# Mutating a Minibinder for Thymidylate Kinase

A methionine, flexible and oily, projects from a helix of thymidylate kinase from Pseudomonadota. The site around it combines nonpolar helical surface with an aspartate-rich loop, and a 68-residue minibinder faces it with two helices.

Target sequence: MAHKKFIVFEGNEGTGKSTHIKYASDYLTQKKIDHIVTREPGGTSFGESVRSILLDKNSDLDSLSEAMLFYASRVFNYNNIILKALNDNKYVICDRFHYSTLVYQGIAENNETVIDLHKTLDSYFSEHISLVFHLDASIETCLNRIGSREVSDKFEEQGEKFLIKIKTSYEKIFLENNKVTKILTDEDISIVQKNIQKRLDVLINE

Starting binder: MTFAEKTFELLNKKAGELIENARKHKFIRETFGPILTKEESREIRAYHIDRRSEIYAEFLKAYRELGQ

Backbone model:
């Protein structure tokens, strides 16, 4: 049985997700806990092809086409990387999962087909998820952090109105979900990291 | 196979078709874009959007049949 070792990080742009994933990984390393960190899409020839198309500002994709590509990459990553690591008793830290597709391509775009597809596939993807870190910060903080970056993608370039849609969508889907721990990344980084560590310790000691 | 596994096979197949459509359109844009008229470019884009719509319709039909 794959048990209590699958950790997902979710949140809109500007919440510091990459920083805190690195912290979580470094903490597990310090504790001598075997783990992997994965992201989507990528990692294989297929995944890199998918990534190239999804991130190209000139691809002219609608939200359903994006969702189909994300799901195809995700199924491959889940079955060939994530489940294998879990079956080897490793922790998995996943940088975004199927919740991102629900939020970005489904709810934020009012795409009923993508929302329905999430409902169909949720039980499969969620079966082994032990913990979701929902990283959240004020819109002002997120915009300031995005504005200081040298590299942007098409999702980061859509501006404040889109960011508000994404933030609100995450709040909605994670309301009253007992697997989800909300982390307010506006706080001082030492407080944020202590809160992440505290929740990880609960998971590790189960 | 479970319903989820059949859905994943369908998604993988349709994602492959979407990738091929996108690659063909990118090739045309990069190779012929500088010499195409505005009207020709719009027609080529419309063809690839229509192909994407066909892939979507085929996905939905097959997906609904899997769910019955």
């Amino acid at each position: 049985m794959a048990h209590k070792k699958f950790i997902v990080f979710e949140g809109n742009e500007g919440t510091g997700k990459s920083t805190h994933i690195k912290y979580a990984s470094d903490y597990l390393t310090q504790k001598k806990i075997d783990h992997i960190v994965t992201r989507e899409p990528g990692g294989t020839s297929f995944g890199e092809s998918v990534r190239s198309i999804l991130l190209d500002k000139n691809s002219d994709l609608d939200s359903l086409s994006e969702a189909m590509l994300f799901y195809a990459s995700r199924v491959f990553n889940y079955n060939n990387i994530i489940l294998k690591a879990l079956n080897d008793n490793k922790y998995v830290i996943c940088d975004r999962f199927h919740y991102s597709t629900l939020v970005y391509q489904g709810i934020a775009e009012n795409n009923e087909t993508v929302i329905d597809l999430h409902k169909t596939l949720d039980s499969y993807f969620s079966e082994h998820i032990s913990l979701v870190f929902h990283l959240d910060a004020s819109i002002e903080t997120c915009l300031n952090r995005i504005g200081s970056r040298e590299v942007s993608d098409k999702f980061e370039e859509q501006g404040e109105k889109f960011l508000i849609k994404i933030k609100t969508s995450y709040e909605k889907i994670f309301l009253e979900n007992n697997k989800v721990t909300k982390i307010l990344t506006d706080e001082d980084i030492s407080i944020v990291q202590k809160n992440i560590q505290k929740r990880l310790d609960v998971l590790i000691n189960e | 196979m479970t319903f989820a596994e059949k859905t994943f096979e369908l998604l993988n197949k349709k994602a492959g078709e979407l990738i091929e459509n996108a690659r063909k359109h990118k090739f045309i844009r990069e190779t012929f874009g500088p010499i195409l008229t505005k009207e020709e470019s719009r027609e080529i884009r419309a063809y690839h959007i229509d192909r994407r719509s066909e892939i979507y319709a085929e996905f939905l039909k097959a997906y609904r049949e899997l769910g019955q």

All structures and binding changes here come from computer predictions of each variant's interface, not from measurements. Each round makes one mutation in the parent sequence, the best binder so far, and only improvements are kept.

## The T120 helix and the acidic loop

Binder Y63 rests against target L117 and hydrogen-bonds to T120. Does Y63L leave binding better or worse? Far worse, the prediction says. The binder can no longer be placed reliably, so its new contacts are unknown. Leucine is hydrophobic but lacks tyrosine's reach and hydroxyl, either of which may matter.

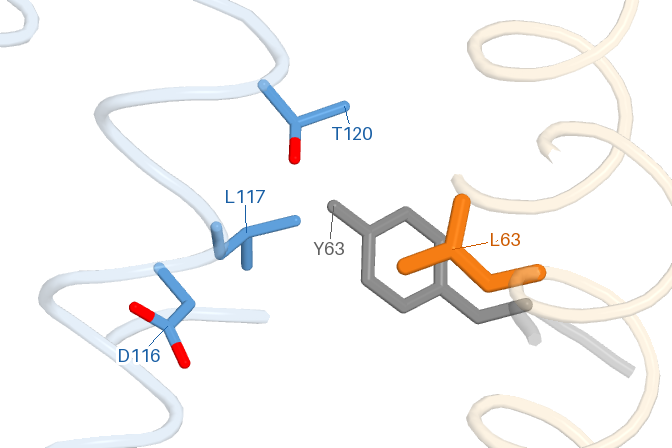
Y63L near target D116, L117 and T120, with the old side chain gray, the new one orange and target residues blue. Here and below, any dashes link polar atoms that lie close in one sampled model; the discussion ignores those that don't recur across predictions.

Does Y63D, which puts a charged residue where tyrosine meets target L117 and T120, improve binding? No, predicted binding is much weaker, again without a trustworthy pose. Aspartate is short and could be repelled by target D116. Both results suggest a need for a ring that also offers a hydrogen bond.

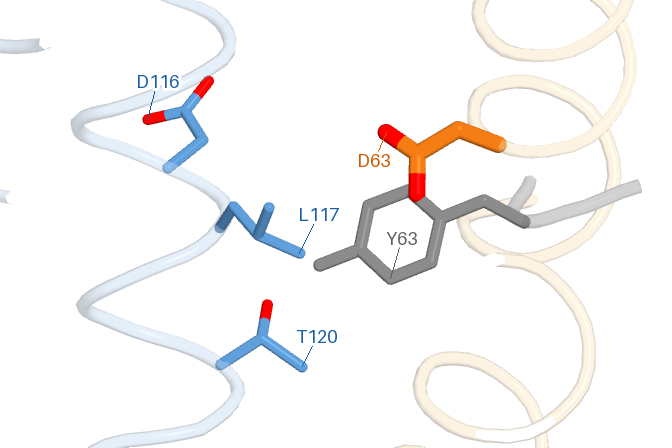
Y63D near target D116, L117 and T120.

Binder R45 only grazes target D60. Suppose R45K is introduced: what happens to binding? Probably little change at all, the model predicts. The lysine forms a salt bridge with D60, but water competes for exposed charges, which may explain why the pairing adds so little.

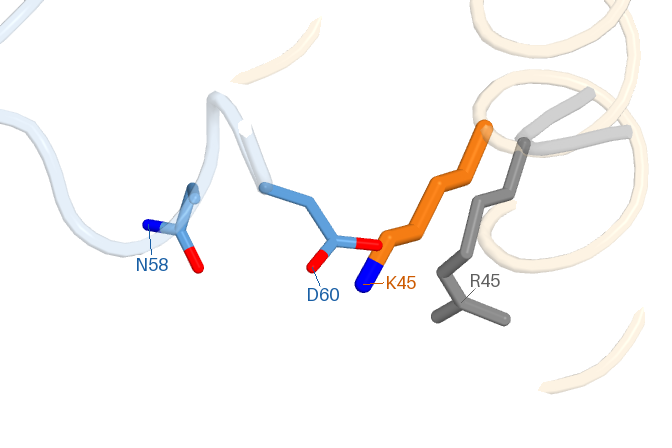
R45K beside target N58 and D60.

What is the outcome of R29L, which replaces an arginine brushing target D56 and N58? No meaningful shift is predicted. Leucine makes no lasting contact with the target, and the arginine apparently contributes little in this parent sequence.

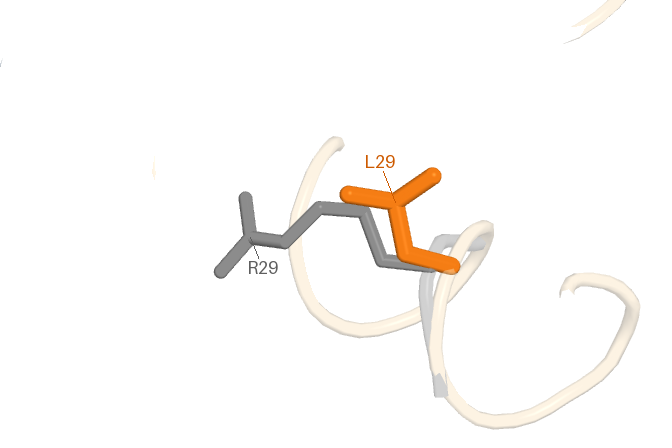
R29L, with the old binder laid onto the new pose and no target residue near enough to draw.

## The nonpolar face around M68 and L121

Binder L11, on the first helix, nestles against target M68 and Y71. Is binding better or worse with L11A? It is predicted to be far worse, and no dependable pose emerges. Alanine's lone methyl group probably leaves a hollow in the middle of the interface.

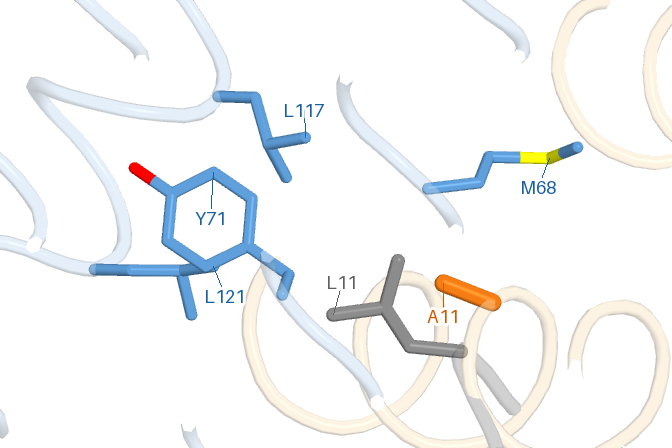
L11A among target M68, Y71, L117 and L121.

Binder F8 lies against target V75, L121, Y124 and F125. Does F8I improve binding? Yes, the predicted gain is large, and F8I enters the parent sequence. Isoleucine gives up F125 but keeps the other partners, while binder T7 gains contact with target T120. The smaller side chain may let the first helix settle more comfortably.

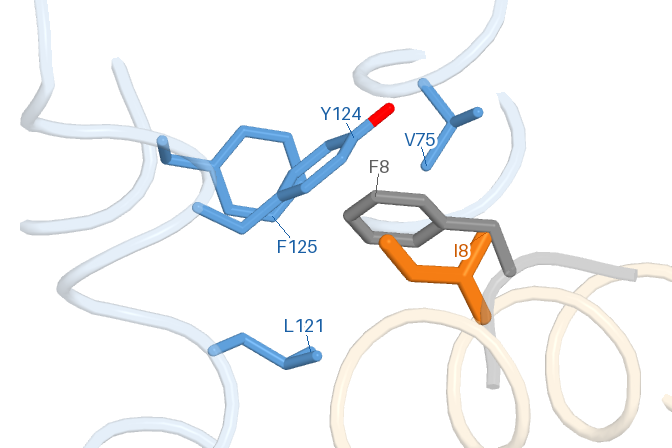
F8I among target V75, L121, Y124 and F125.

Suppose L11F puts a ring where leucine meets target M68 and Y71. What happens to binding? It is expected to weaken sharply. Phenylalanine keeps those partners and adds target L117 and L121, and binder I19 gains target V50. However, binder L18 leaves target L69, and binder R29 and R52 lose their respective links to target D56 and the S59 backbone. The bulky ring seems to shift the whole binder.

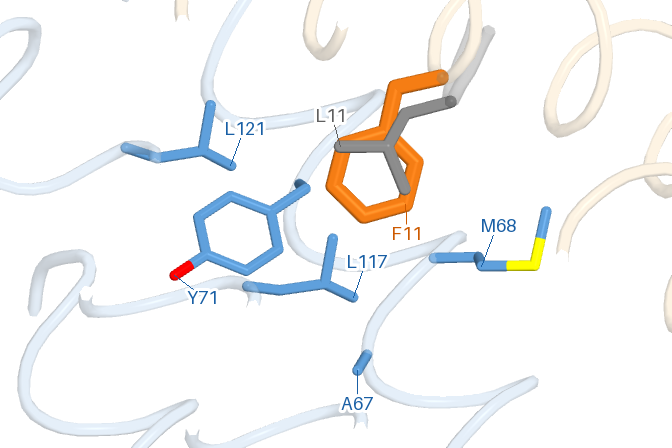
L11F among target A67, M68, Y71, L117 and L121.

On the second helix, binder F59 spans target L64, M68 and L117. What does F59Y do to binding? The model predicts a reduction. Tyrosine retains only M68. Binder L11 and K14 pick up target L117 and M68 respectively, but binder L18, R52 and Y63 each lose contacts. A hydroxyl is probably costly to bury among these nonpolar side chains.

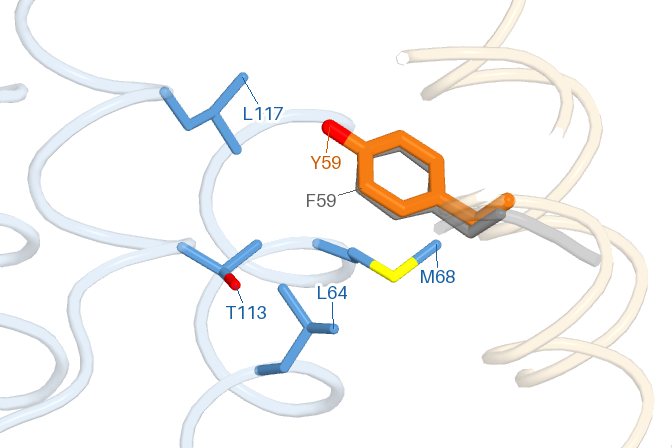
F59Y among target L64, M68, T113 and L117.

Binder A4 sits just within reach of target T120, L121 and Y124. With A4E, does the binder hold the target more or less tightly than the parent sequence does? Neither; computed binding looks about equal. Glutamate hydrogen-bonds to target S123, a bond at the rim that may merely replace one with water.

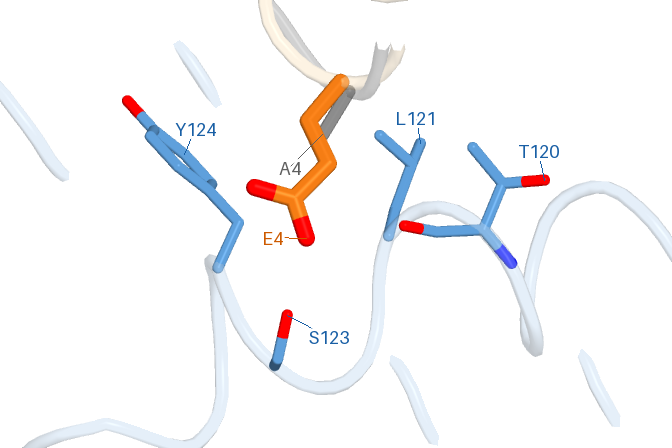
A4E near target T120, L121, S123 and Y124.

Does F59M improve binding by replacing the ring against target L64, M68 and L117 with a flexible chain? No, predicted binding is far worse. Methionine touches only M68, while binder L18 loses target S65 and binder R52 loses the target S59 backbone. Being hydrophobic appears insufficient here without the ring's broad, rigid shape.

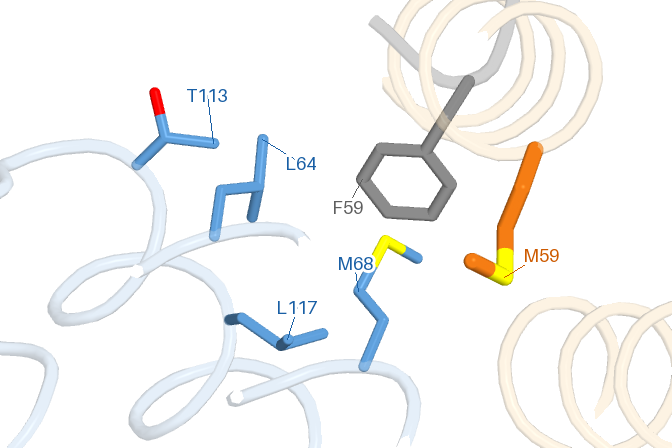
F59M among target L64, M68, T113 and L117.

Suppose L11I reshapes the side chain facing target M68 and Y71. How does binding respond? It is expected to improve, and L11I joins F8I in the parent sequence. The partners are unchanged, so contacts alone do not explain the gain. Given the alanine and phenylalanine results, leucine's volume seems suitable, and branching nearer the backbone may refine the fit.

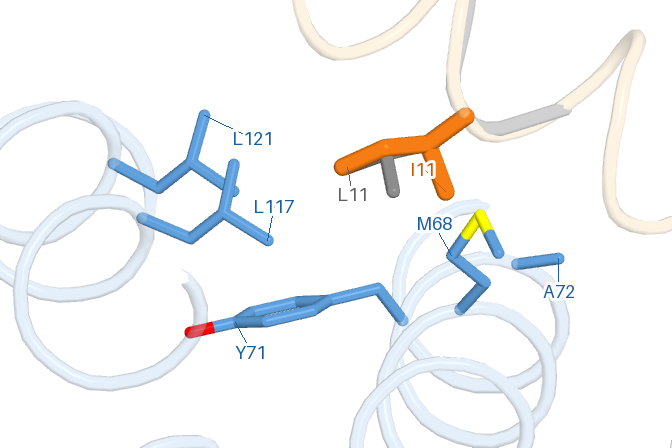
L11I among target M68, Y71, A72, L117 and L121.

## Where the acidic loop meets the helix

Binder Y56 leans on target D62 and L64. What is the binding outcome of Y56N? A predicted improvement, so Y56N is carried forward too. Asparagine keeps L64 and hydrogen-bonds to target D62 and S65. Binder I11 gains target A72, and binder R45 and I49 settle against target D60, although binder A15 and R52 lose target L69 and L61 respectively. A short amide probably suits this polar junction better than a large ring.

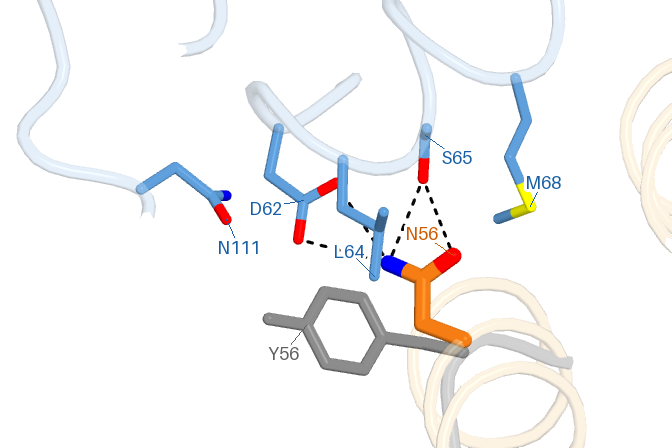
Y56N near target D62, L64, S65, M68 and N111.

Binder R52 hydrogen-bonds to the backbone of target D60 and touches D62 and S65. Is R52K better or worse for binding? Neither, by prediction. Lysine preserves the backbone bond and the S65 contact, and forms a salt bridge with D62. Either long, positive side chain seems to serve.

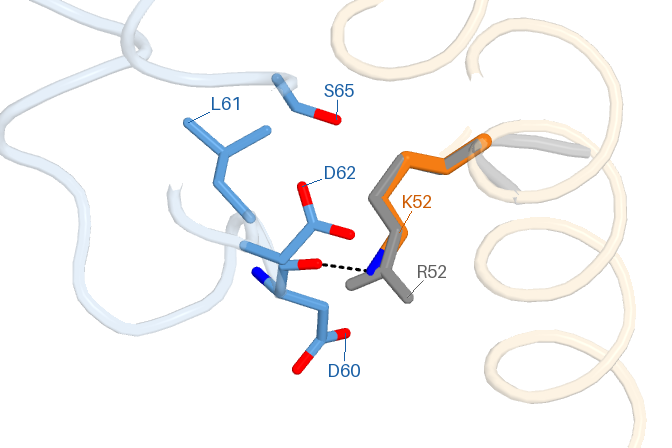
R52K beside target D60, L61, D62 and S65.

Does I49V, which trims a side chain resting on target D60, improve binding? No, it is roughly neutral in the model. Valine still reaches D60, so the extra carbon looks dispensable.

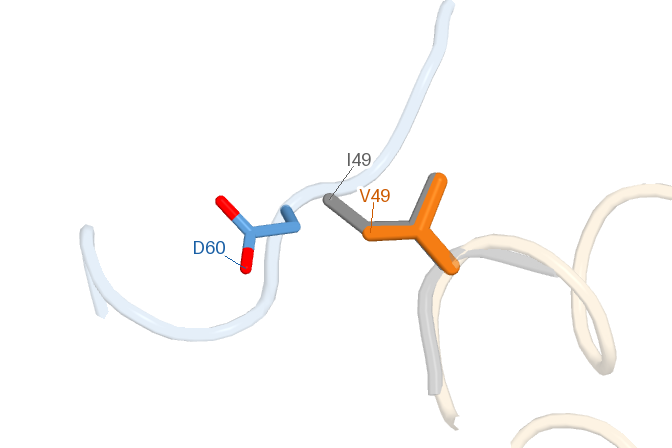
I49V beside target D60.

## The central patch and its margins

Binder N12 only skims target A72 and V75. Suppose N12I makes it hydrophobic: what happens to binding? Little change is expected. Isoleucine lies against target V75 and F76, but this added contact may be too peripheral to matter.

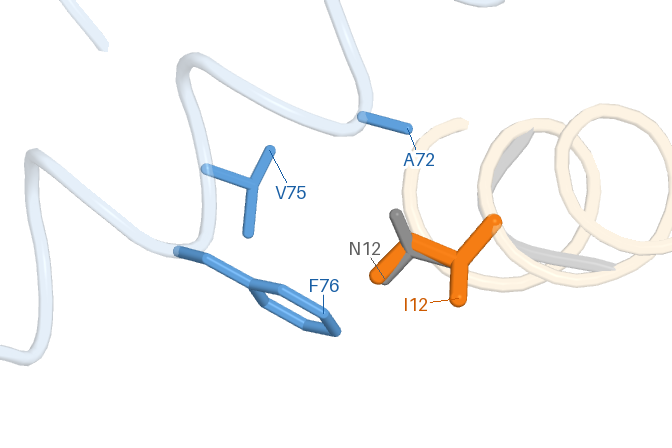
N12I near target A72, V75 and F76.

What comes of F59W, which enlarges the ring covering target L64, M68 and L117? A reduction in predicted binding. Tryptophan keeps those partners and adds target T113. Binder I11 gains target L117 and binder R52 forms a salt bridge with target D62, while binder I49 loses target D60. These contacts do not readily explain the decline, though the larger ring may crowd a space that fits phenylalanine.

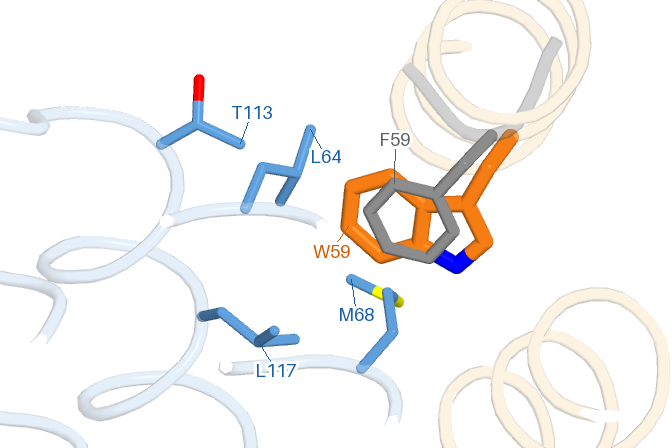
F59W among target L64, M68, T113 and L117.

Binder F3 rests on target T120. Does F3L leave binding stronger or weaker? Neither; modelled binding is about equal. Leucine covers the same threonine, suggesting that this outer contact needs no aromatic ring.

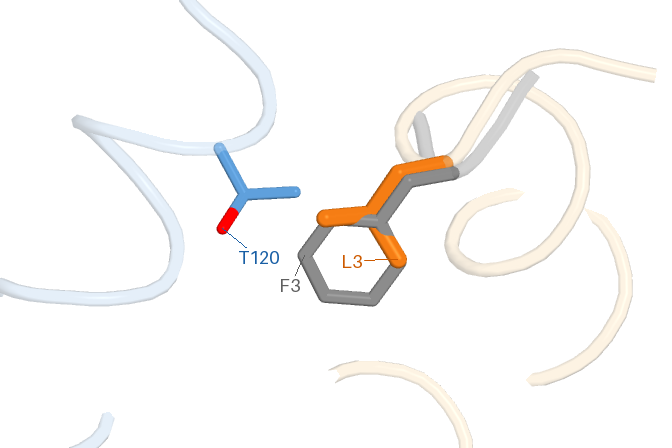
F3L beside target T120.

Does R52Q improve binding by removing the charge from the residue that bonds to the target D60 backbone and touches D62 and S65? No, the predicted effect is roughly neutral. Glutamine hydrogen-bonds to the backbones of D60 and D62 and to S65, while binder I11 loses target A72. Arginine, lysine and glutamine all reach the D60 backbone, so donating a hydrogen bond may count for more than charge.

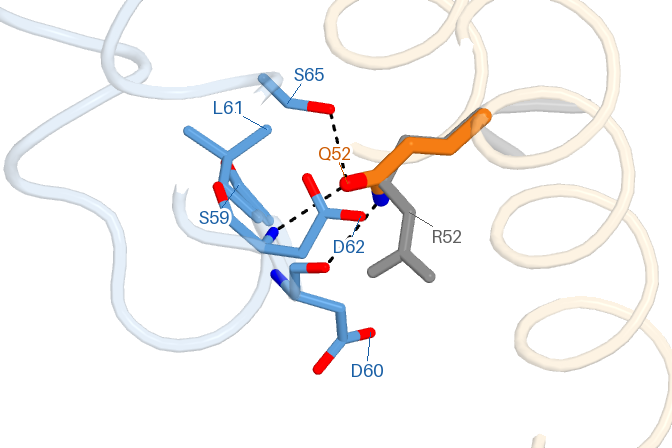
R52Q beside target S59, D60, L61, D62 and S65.

## The whole interface

The best design carries F8I+L11I+Y56N and is predicted to bind far better than the starting binder.

Final sequence: MTFAEKTIELINKKAGELIENARKHKFIRETFGPILTKEESREIRAYHIDRRSEINAEFLKAYRELGQ

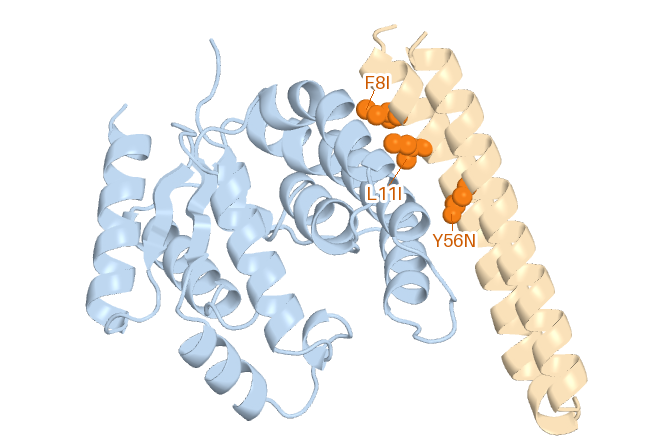
The final complex, with the target pale blue, the binder pale orange and side chains that differ from the start as orange spheres.

The predictions favor a closely fitted hydrophobic core. On the binder's first helix, that means isoleucine at position 8, against target V75, L121 and Y124, and at position 11, against target M68, Y71 and A72. Binder L18, I19 and A22 extend this surface toward target L69, F46 and I53, although no round tests them.

On the second helix, they favor phenylalanine at 59 across target L64, M68 and L117, and tyrosine at 63, touching target L117 and hydrogen-bonding to D116 and T120. The acidic loop is best met by hydrogen-bond donors: a compact asparagine at binder position 56 and a longer side chain, charged or neutral, at 52.

Binder positions 3, 4, 12, 29, 45 and 49 tolerate the mutations tried. To preserve predicted binding, avoid shrinking or enlarging position 11, altering the ring at 59, replacing Y63 with a shorter side chain, or restoring the aromatic rings at 8 and 56. At this site, fit appears to matter more than added contacts.